# Editing a minibinder against Listeria ImmR

The target was the helix-turn-helix transcriptional regulator ImmR from Listeria, possibly a single domain of it.

Target sequence: MAKLSERLKFLREKKNWSKVQTAKYLGLKAPSTYGNWEYGLREPDLEMVAKIALLYGVSIDYLLGENDLPTYELLHHKTSPDISIYIEAICDKLKTQTDLFLGKKELSEATQEYLVESLHFSLKQAEKLNKL

Starting design: SRDRHKGLNREERREVLDEWKERLKEARRRRGGEDREEDDREIDRYLDELFEELPEEYGEEEYDEVLDEMYDDFMNL

The predicted pose of the binder on its target:
Amino acid sequence: MAKLSERLKFLREKKNWSKVQTAKYLGLKAPSTYGNWEYGLREPDLEMVAKIALLYGVSIDYLLGENDLPTYELLHHKTSPDISIYIEAICDKLKTQTDLFLGKKELSEATQEYLVESLHFSLKQAEKLNKL
Amino acid sequence: SRDRHKGLNREERREVLDEWKERLKEARRRRGGEDREEDDREIDRYLDELFEELPEEYGEEEYDEVLDEMYDDFMNL
């Protein structure tokens, strides 16, 4: 997997980690096991791909080349100092995405509407407080 | 405790390093790379960095186990 090798190197270098330290984080016995993946000489199995995804906070889709630029933005996205951006993003997700859960139960339409209205109200009130 | 398990001496480490460098270069050539001089330099750097870090990152007892695992990694390509 040429994309996997490139993305492993990219993610490690962004963290400023050595190949030895990365191998230790993954619980590998030797750094060559990891290094050979970066050089495309061998490939990790699915269980290890999942560990790598968890280590870097990226999707498996990104690691396997199924997802490009948006993954970089999601992973290393600069945090906005404007908190309203996050509140609006949550509201948009509630309005547009199906198959959401609250705990173990599927999110009801009534609960979704309640959350959206409550978040917008809270944001509006916070903006008023911040003007004082 | 002065006569056992200190790992490889410097000459032995150099011989192992040289053998592994050649093995990786052969494996890379089987994959059909064109820029072989640049590939060879990259392999040299890769292995030099690994060997430089080993004594600092692994204790003397772990060192031999790490080298055994690295041998398997490189010789079974």

The 77-residue binder rested mainly on its second and third helices. In helix 2, Tyr46 lay against target Lys19, Gly35 and Tyr39, while Glu49 and Glu57 formed salt bridges with target Lys19 and Lys24. In helix 3, Met70 covered target Pro31 and Ser32, and Asp73 hydrogen-bonded to target Ser32 and Thr33. Helix 1 and the tail met target Leu41.

All structures and outcomes here are computed predictions, and real binding may differ. Each variant was compared with the parent, the best design up to that point.

## Variant 1

Glu57 to Trp replaced the charged partner of target Lys24, while Asn76 to Gln and Leu77 to Met altered tail residues touching target Arg42. Predicted binding was about unchanged, and the parent stayed. Trp57 spread across target Val20, Gln21 and Lys24, perhaps offsetting the lost salt bridge and Arg42 contacts.

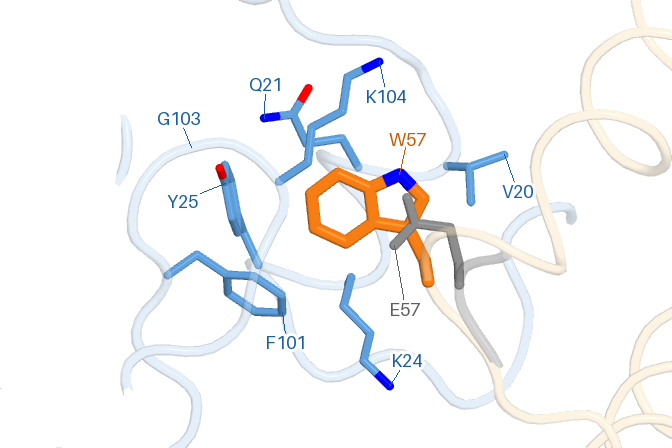
Glu57 to Trp, overlaid in the new pose, with the old side chain gray, the new orange, and target residues including Val20, Gln21 and Lys24 blue. Each close-up shows one of several predicted models, with close polar atoms joined by dashes; the text counts only contacts that most of the models share.

## Variant 2

Glu42 to Gln neutralized a helix 2 residue lying against target Tyr39. Predicted binding improved, and the edit was kept. Gln42 made the same contact, so the benefit may have come from shedding a charge that is costly to shield from water beside an aromatic ring.

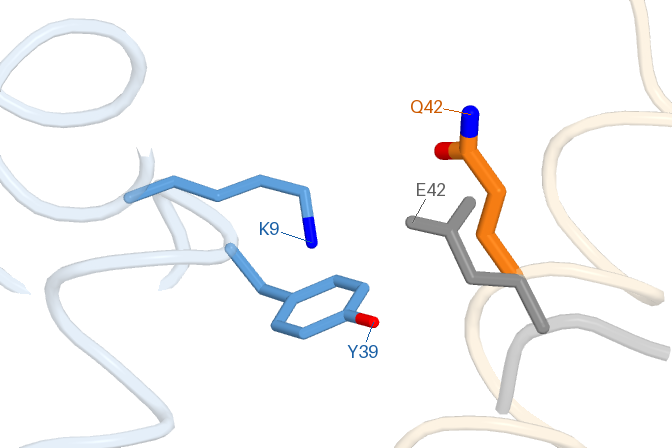
Glu42 to Gln, with target Lys9 and Tyr39.

## Variant 3

Val66 to Phe enlarged a helix 3 residue that grazed target Lys29, Ala30 and Pro31, and Leu77 to Arg changed the tail's contact with target Leu41 and Arg42. The variant scored far below the parent and could not be placed reliably. Crowding by the ring or repulsion between the arginines could have been responsible.

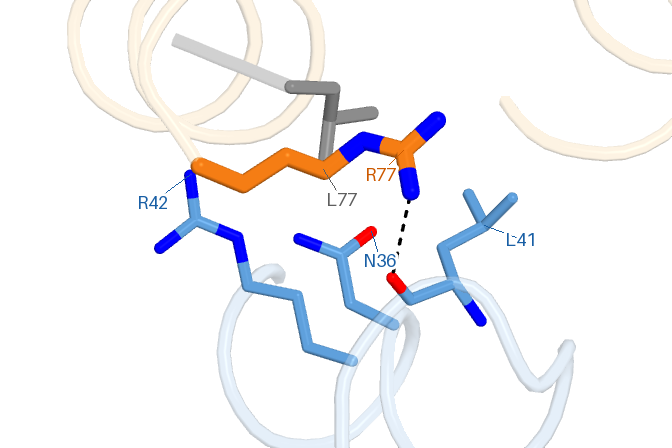
Leu77 to Arg, with target Asn36, Leu41 and Arg42.

## Variant 4

Leu24 to Gln in helix 1 and Leu77 to Val changed two neighbors of target Leu41, while Val66 to Ala trimmed a residue near target Ala30. Predicted binding was greatly reduced, with no dependable pose. All three edits removed hydrophobic surface, which may have weakened the interface or the binder's own core.

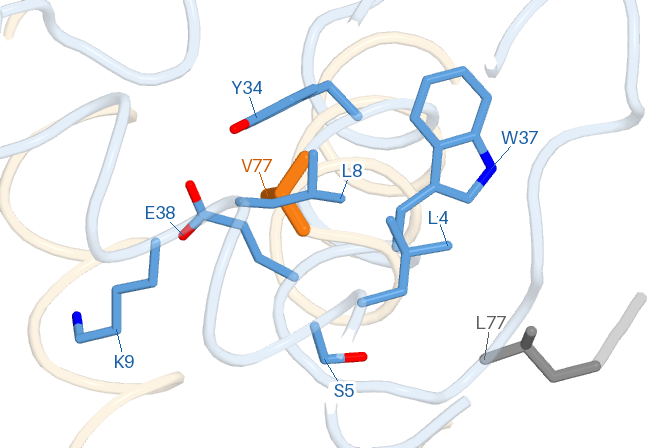
Leu77 to Val, laid onto the parent's pose, with target residues including Leu4, Leu8 and Trp37.

## Variant 5

Arg28 to Lys altered a helix 1 residue hydrogen-bonded to the backbone of target Tyr39. It came with Leu54 to Ile, against target Pro31, and Asn76 to Asp, whose backbone bonded to target Arg42. This variant scored above the parent and replaced it. Lys28 lay along target Leu41, Ile54 only brushed target Val20, and binder Glu53 gained a salt bridge to target Lys19 as Glu57 lost its own. Asp76 kept the backbone bond, and its charge plausibly suited Arg42, though no edit was isolated.

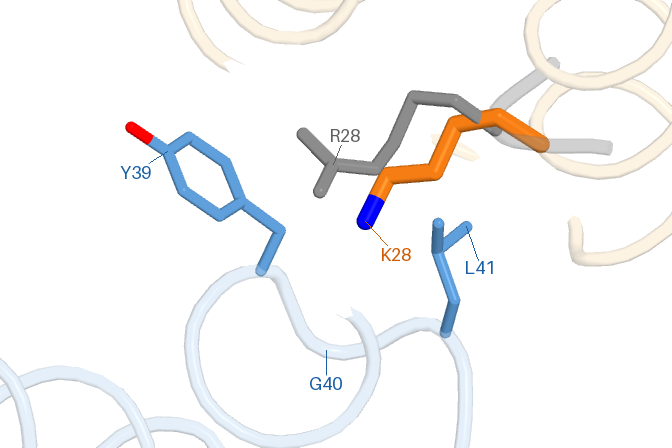
Arg28 to Lys, with target Tyr39, Gly40 and Leu41.

## Variant 6

Met70 to Leu and Phe74 to Ser changed the helix 3 surface over target Pro31 and Ser32, and Leu77 to Ile reshaped the contact with target Leu41 and Arg42. The set was predicted to be very harmful, leaving the binder's position uncertain. Losing the large ring may have opened a cavity, although either subtler change could also have spoiled the fit.

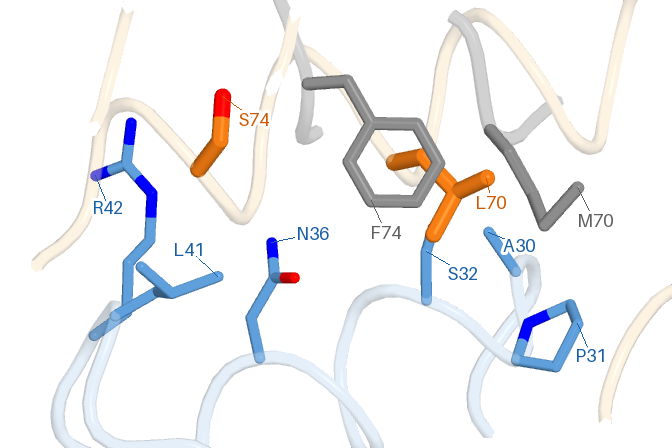
Met70 to Leu and Phe74 to Ser on the parent's pose, with target Pro31, Ser32 and Asn36.

## Variant 7

Glu57 to Asp shortened a helix 2 residue touching target Ser18, Val20 and Lys24. The edit was predicted to be harmless but was not adopted. Asp57 made no lasting target contact, suggesting that these interactions contributed little.

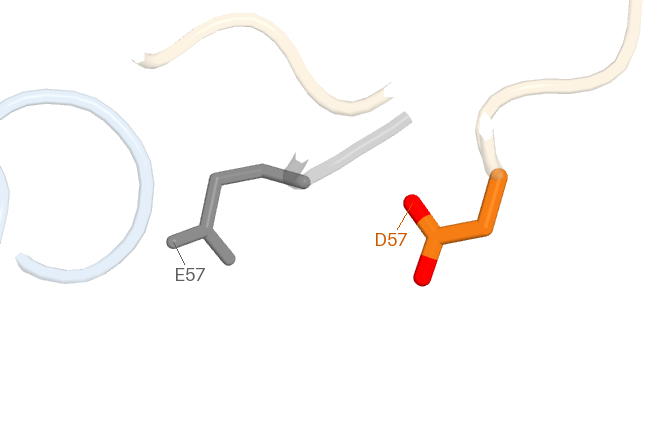
Glu57 to Asp, overlaid in the new pose, with no target residue near enough to draw.

## Variant 8

Arg31 to Ser and Glu69 to Trp changed residues in faint contact with target Leu41 and Lys29, respectively. Asp73 to Leu replaced the hydrogen-bond partner of target Ser32 and Thr33. Predicted binding fell sharply, and no trustworthy pose emerged. A leucine side chain cannot accept bonds from those hydroxyls, making it the likeliest cause among the three.

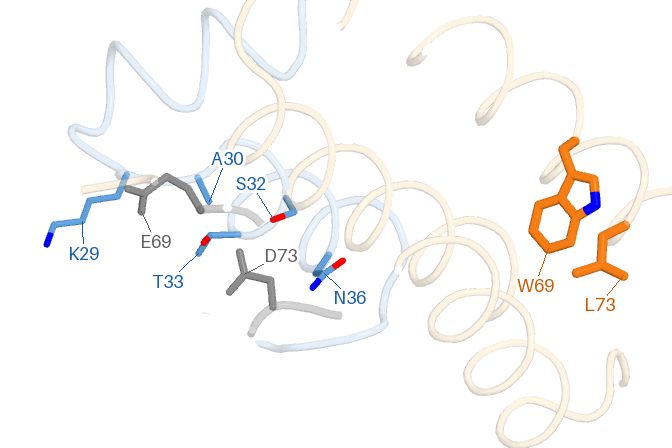
Asp73 to Leu and Glu69 to Trp on the parent's pose, with target Lys29, Ser32 and Thr33.

## Variant 9

Lys28 to Arg changed a contact with target Leu41, Arg45 to Glu reversed a charge near target Tyr39, and Glu57 to Leu replaced a hydrogen-bond partner of target Ser18. The variant was predicted to bind more weakly. Arg28 only skimmed Tyr39, Glu45 made no steady contact, and Leu57 rested on target Val20 and Gln21. Losing the Leu41 contact may have mattered, as may the loss of binder Glu53's salt bridge to target Lys19.

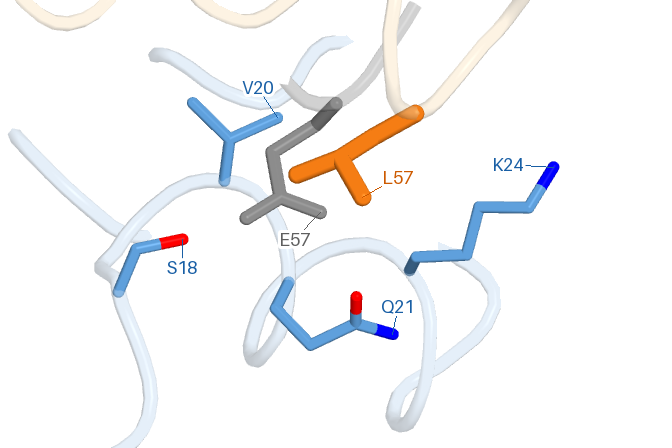
Glu57 to Leu, with target Ser18, Val20, Gln21 and Lys24.

## Variant 10

Glu53 to Asp shortened a helix 2 residue that paired with target Lys19 and bonded to the backbone there and at Val20. Alongside came Glu57 to Trp, by target Val20, and Asp68 to Glu, off the interface. The variant scored far below the parent, without a reliable pose. Since Trp57 had been tolerated in variant 1, suspicion fell on Asp53, possibly too short to reach the target backbone.

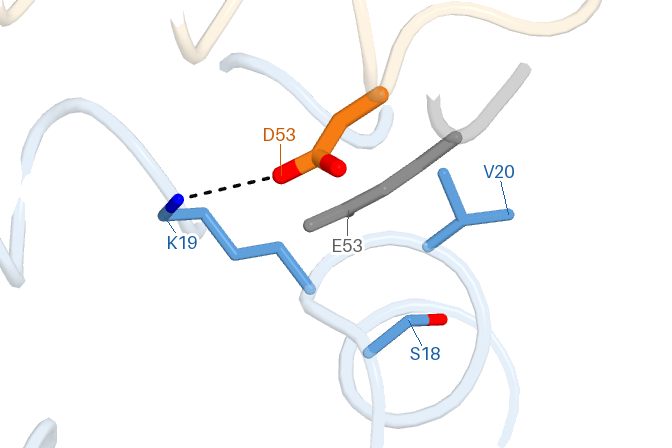
Glu53 to Asp, with target Ser18, Lys19 and Val20.

## Variant 11

Lys28 to Val shortened a residue on target Leu41, while Val66 to Asn and Met70 to Phe changed two on target Pro31. Predicted binding was greatly reduced. Asn66 bonded to the backbone of target Lys29 and Phe70 covered target Ala30 through Ser32, but Val28 left Leu41, and binder Glu49 and Glu53 lost their salt bridges to target Lys19. The new helix 3 contacts may have come at the expense of helix 2.

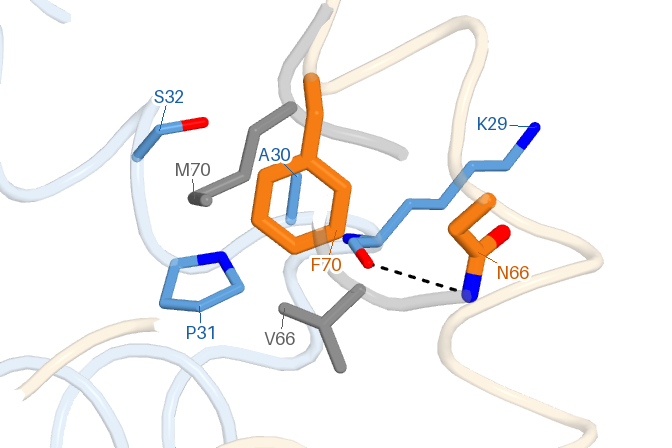
Met70 to Phe and Val66 to Asn, with target Lys29 through Ser32.

## Variant 12

Leu24 to Pro altered a helix 1 contact with target Leu41, and Glu69 to Asp shortened a residue grazing target Lys29 and Ala30. The pair was predicted to be very harmful, and the binding mode became uncertain. Proline lacks the backbone hydrogen a helix needs, so distortion of helix 1 seemed the likelier cause.

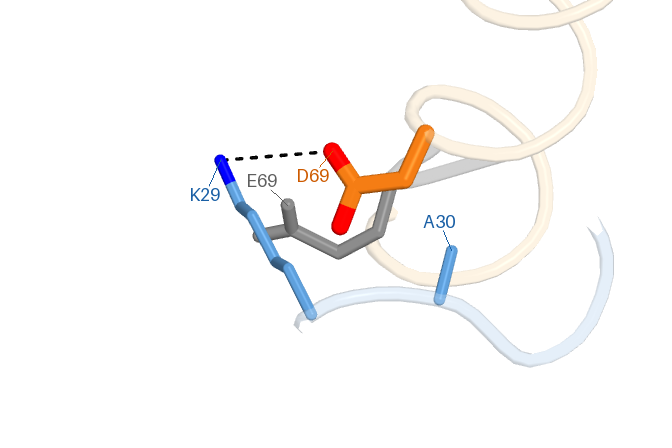
Glu69 to Asp, with target Lys29 and Ala30.

## Variant 13

Tyr46 to Arg replaced the ring against target Lys19, Gly35 and Tyr39. Asp73 to Ser changed the partner of target Ser32 and Thr33, and Leu77 to Tyr enlarged a neighbor of target Leu41. The variant was predicted to bind far more weakly, with no credible placement. Three contact patches changed at once, so their effects could not be separated.

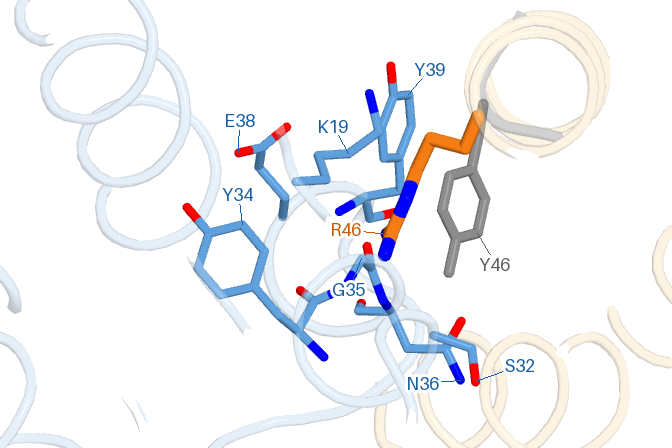
Tyr46 to Arg on the parent's pose, with target Lys19, Gly35, Asn36 and Tyr39.

## Variant 14

Ile43 to Val trimmed a helix 2 residue that just reached target Leu41, while His5 to Tyr and Ala27 to Val changed residues without steady target contacts. Predicted binding improved, and all three were carried forward. Val43 settled against target Tyr39, and binder Met70 extended to target Ala30. The smaller side chain may have eased the fit, though Tyr5 and Val27, still off the interface, could have acted through the fold.

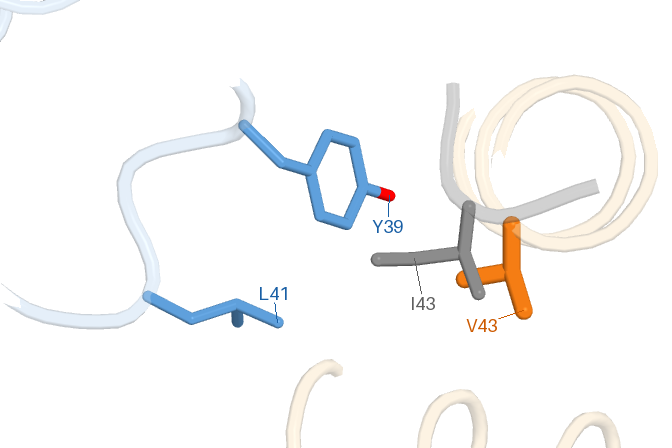
Ile43 to Val, with target Tyr39 and Leu41.

## Variant 15

Val43 to Ala and Tyr46 to Lys changed two residues against target Tyr39, the tyrosine also hydrogen-bonding to target Asn36. The variant scored far below the parent and lacked a convincing pose. As in variant 13, a positive charge replaced the ring near target Lys19, probably trading close packing for repulsion. Ala43 may have added to the loss.

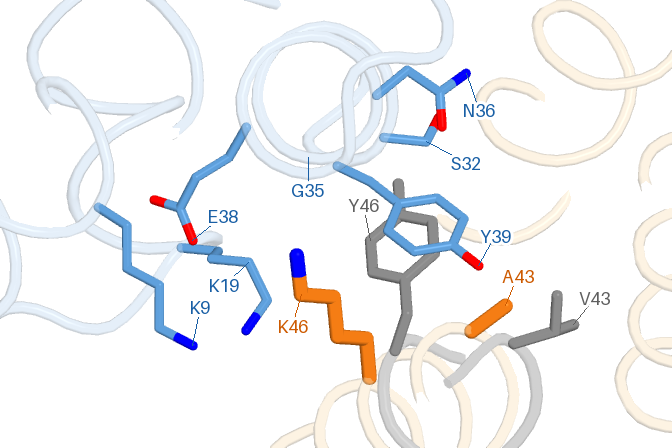
Tyr46 to Lys and Val43 to Ala on the parent's pose, with target Lys19, Asn36 and Tyr39.

## Variant 16

Leu17 to Lys in helix 1 and Pro55 to Asp in helix 2 changed residues with no persistent target contact. The variant was predicted to bind more tightly and became the parent. Neither new residue engaged the target, but binder Glu53 came to rest against target Lys19, and binder Ile54 against target Pro31. Direct contacts did not explain the gain, though removing proline may have relaxed helix 2.

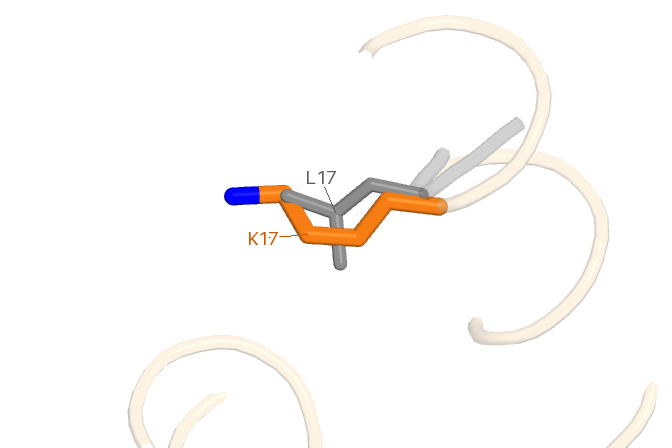
Leu17 to Lys, with no target residue within drawing range.

## Variant 17

Ile54 to Met changed a contact with target Pro31, and Tyr58 to Gln replaced a loop residue lying on target Val20 and Lys24. Predicted binding was essentially unchanged, so the parent was retained. Met54 still met Pro31, while Gln58 only brushed its neighbors, suggesting that the ring was dispensable or that Met54 compensated.

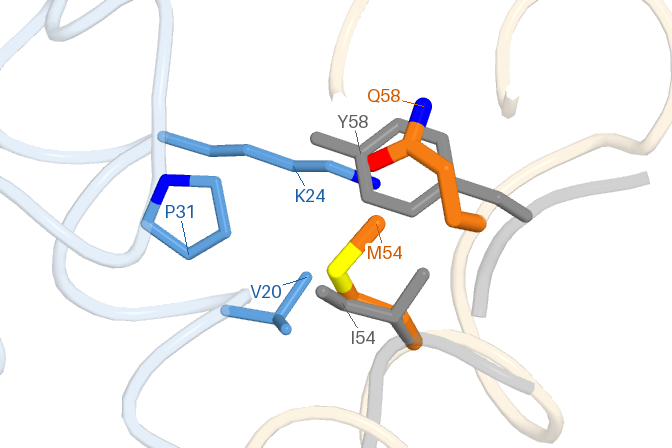
Tyr58 to Gln and Ile54 to Met, with target Val20, Lys24 and Pro31.

## The final design

Variant 16 was the best overall, with predicted binding far above the start. It carried His5 to Tyr, Leu17 to Lys, Ala27 to Val, Arg28 to Lys, Glu42 to Gln, Ile43 to Val, Leu54 to Ile, Pro55 to Asp and Asn76 to Asp.

Final sequence: SRDRYKGLNREERREVKDEWKERLKEVKRRRGGEDREEDDRQVDRYLDELFEEIDEEYGEEEYDEVLDEMYDDFMDL

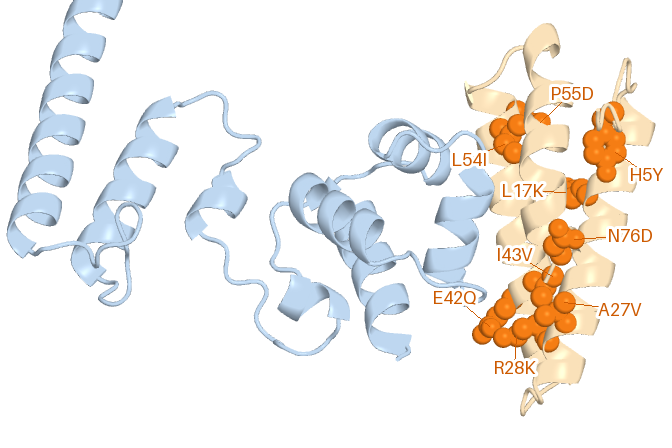
The final complex, with the target pale blue, the binder pale orange and side chains that differ from the start as orange spheres.

## What this target wants

The predictions favor an aromatic residue at binder position 46, against target Gly35 and Tyr39, supported by neutral Gln42 and compact Val43. They favor long acidic side chains at binder positions 49 and 53 around target Lys19, and aspartate at 73 for target Ser32 and Thr33. The preferred hydrophobic surface has binder Val66, Met70 and Phe74 over target Pro31 and Ser32, and leucines at 24 and 77 around target Leu41. Binder position 57 appears permissive. Apart from Gln42 and that tolerance, these preferences rest on contacts and grouped edits.

The predictions argue against a positive charge at binder position 46, a shorter acid at 53, loss of the acid at 73, proline at 24, and small or polar replacements in the hydrophobic patches.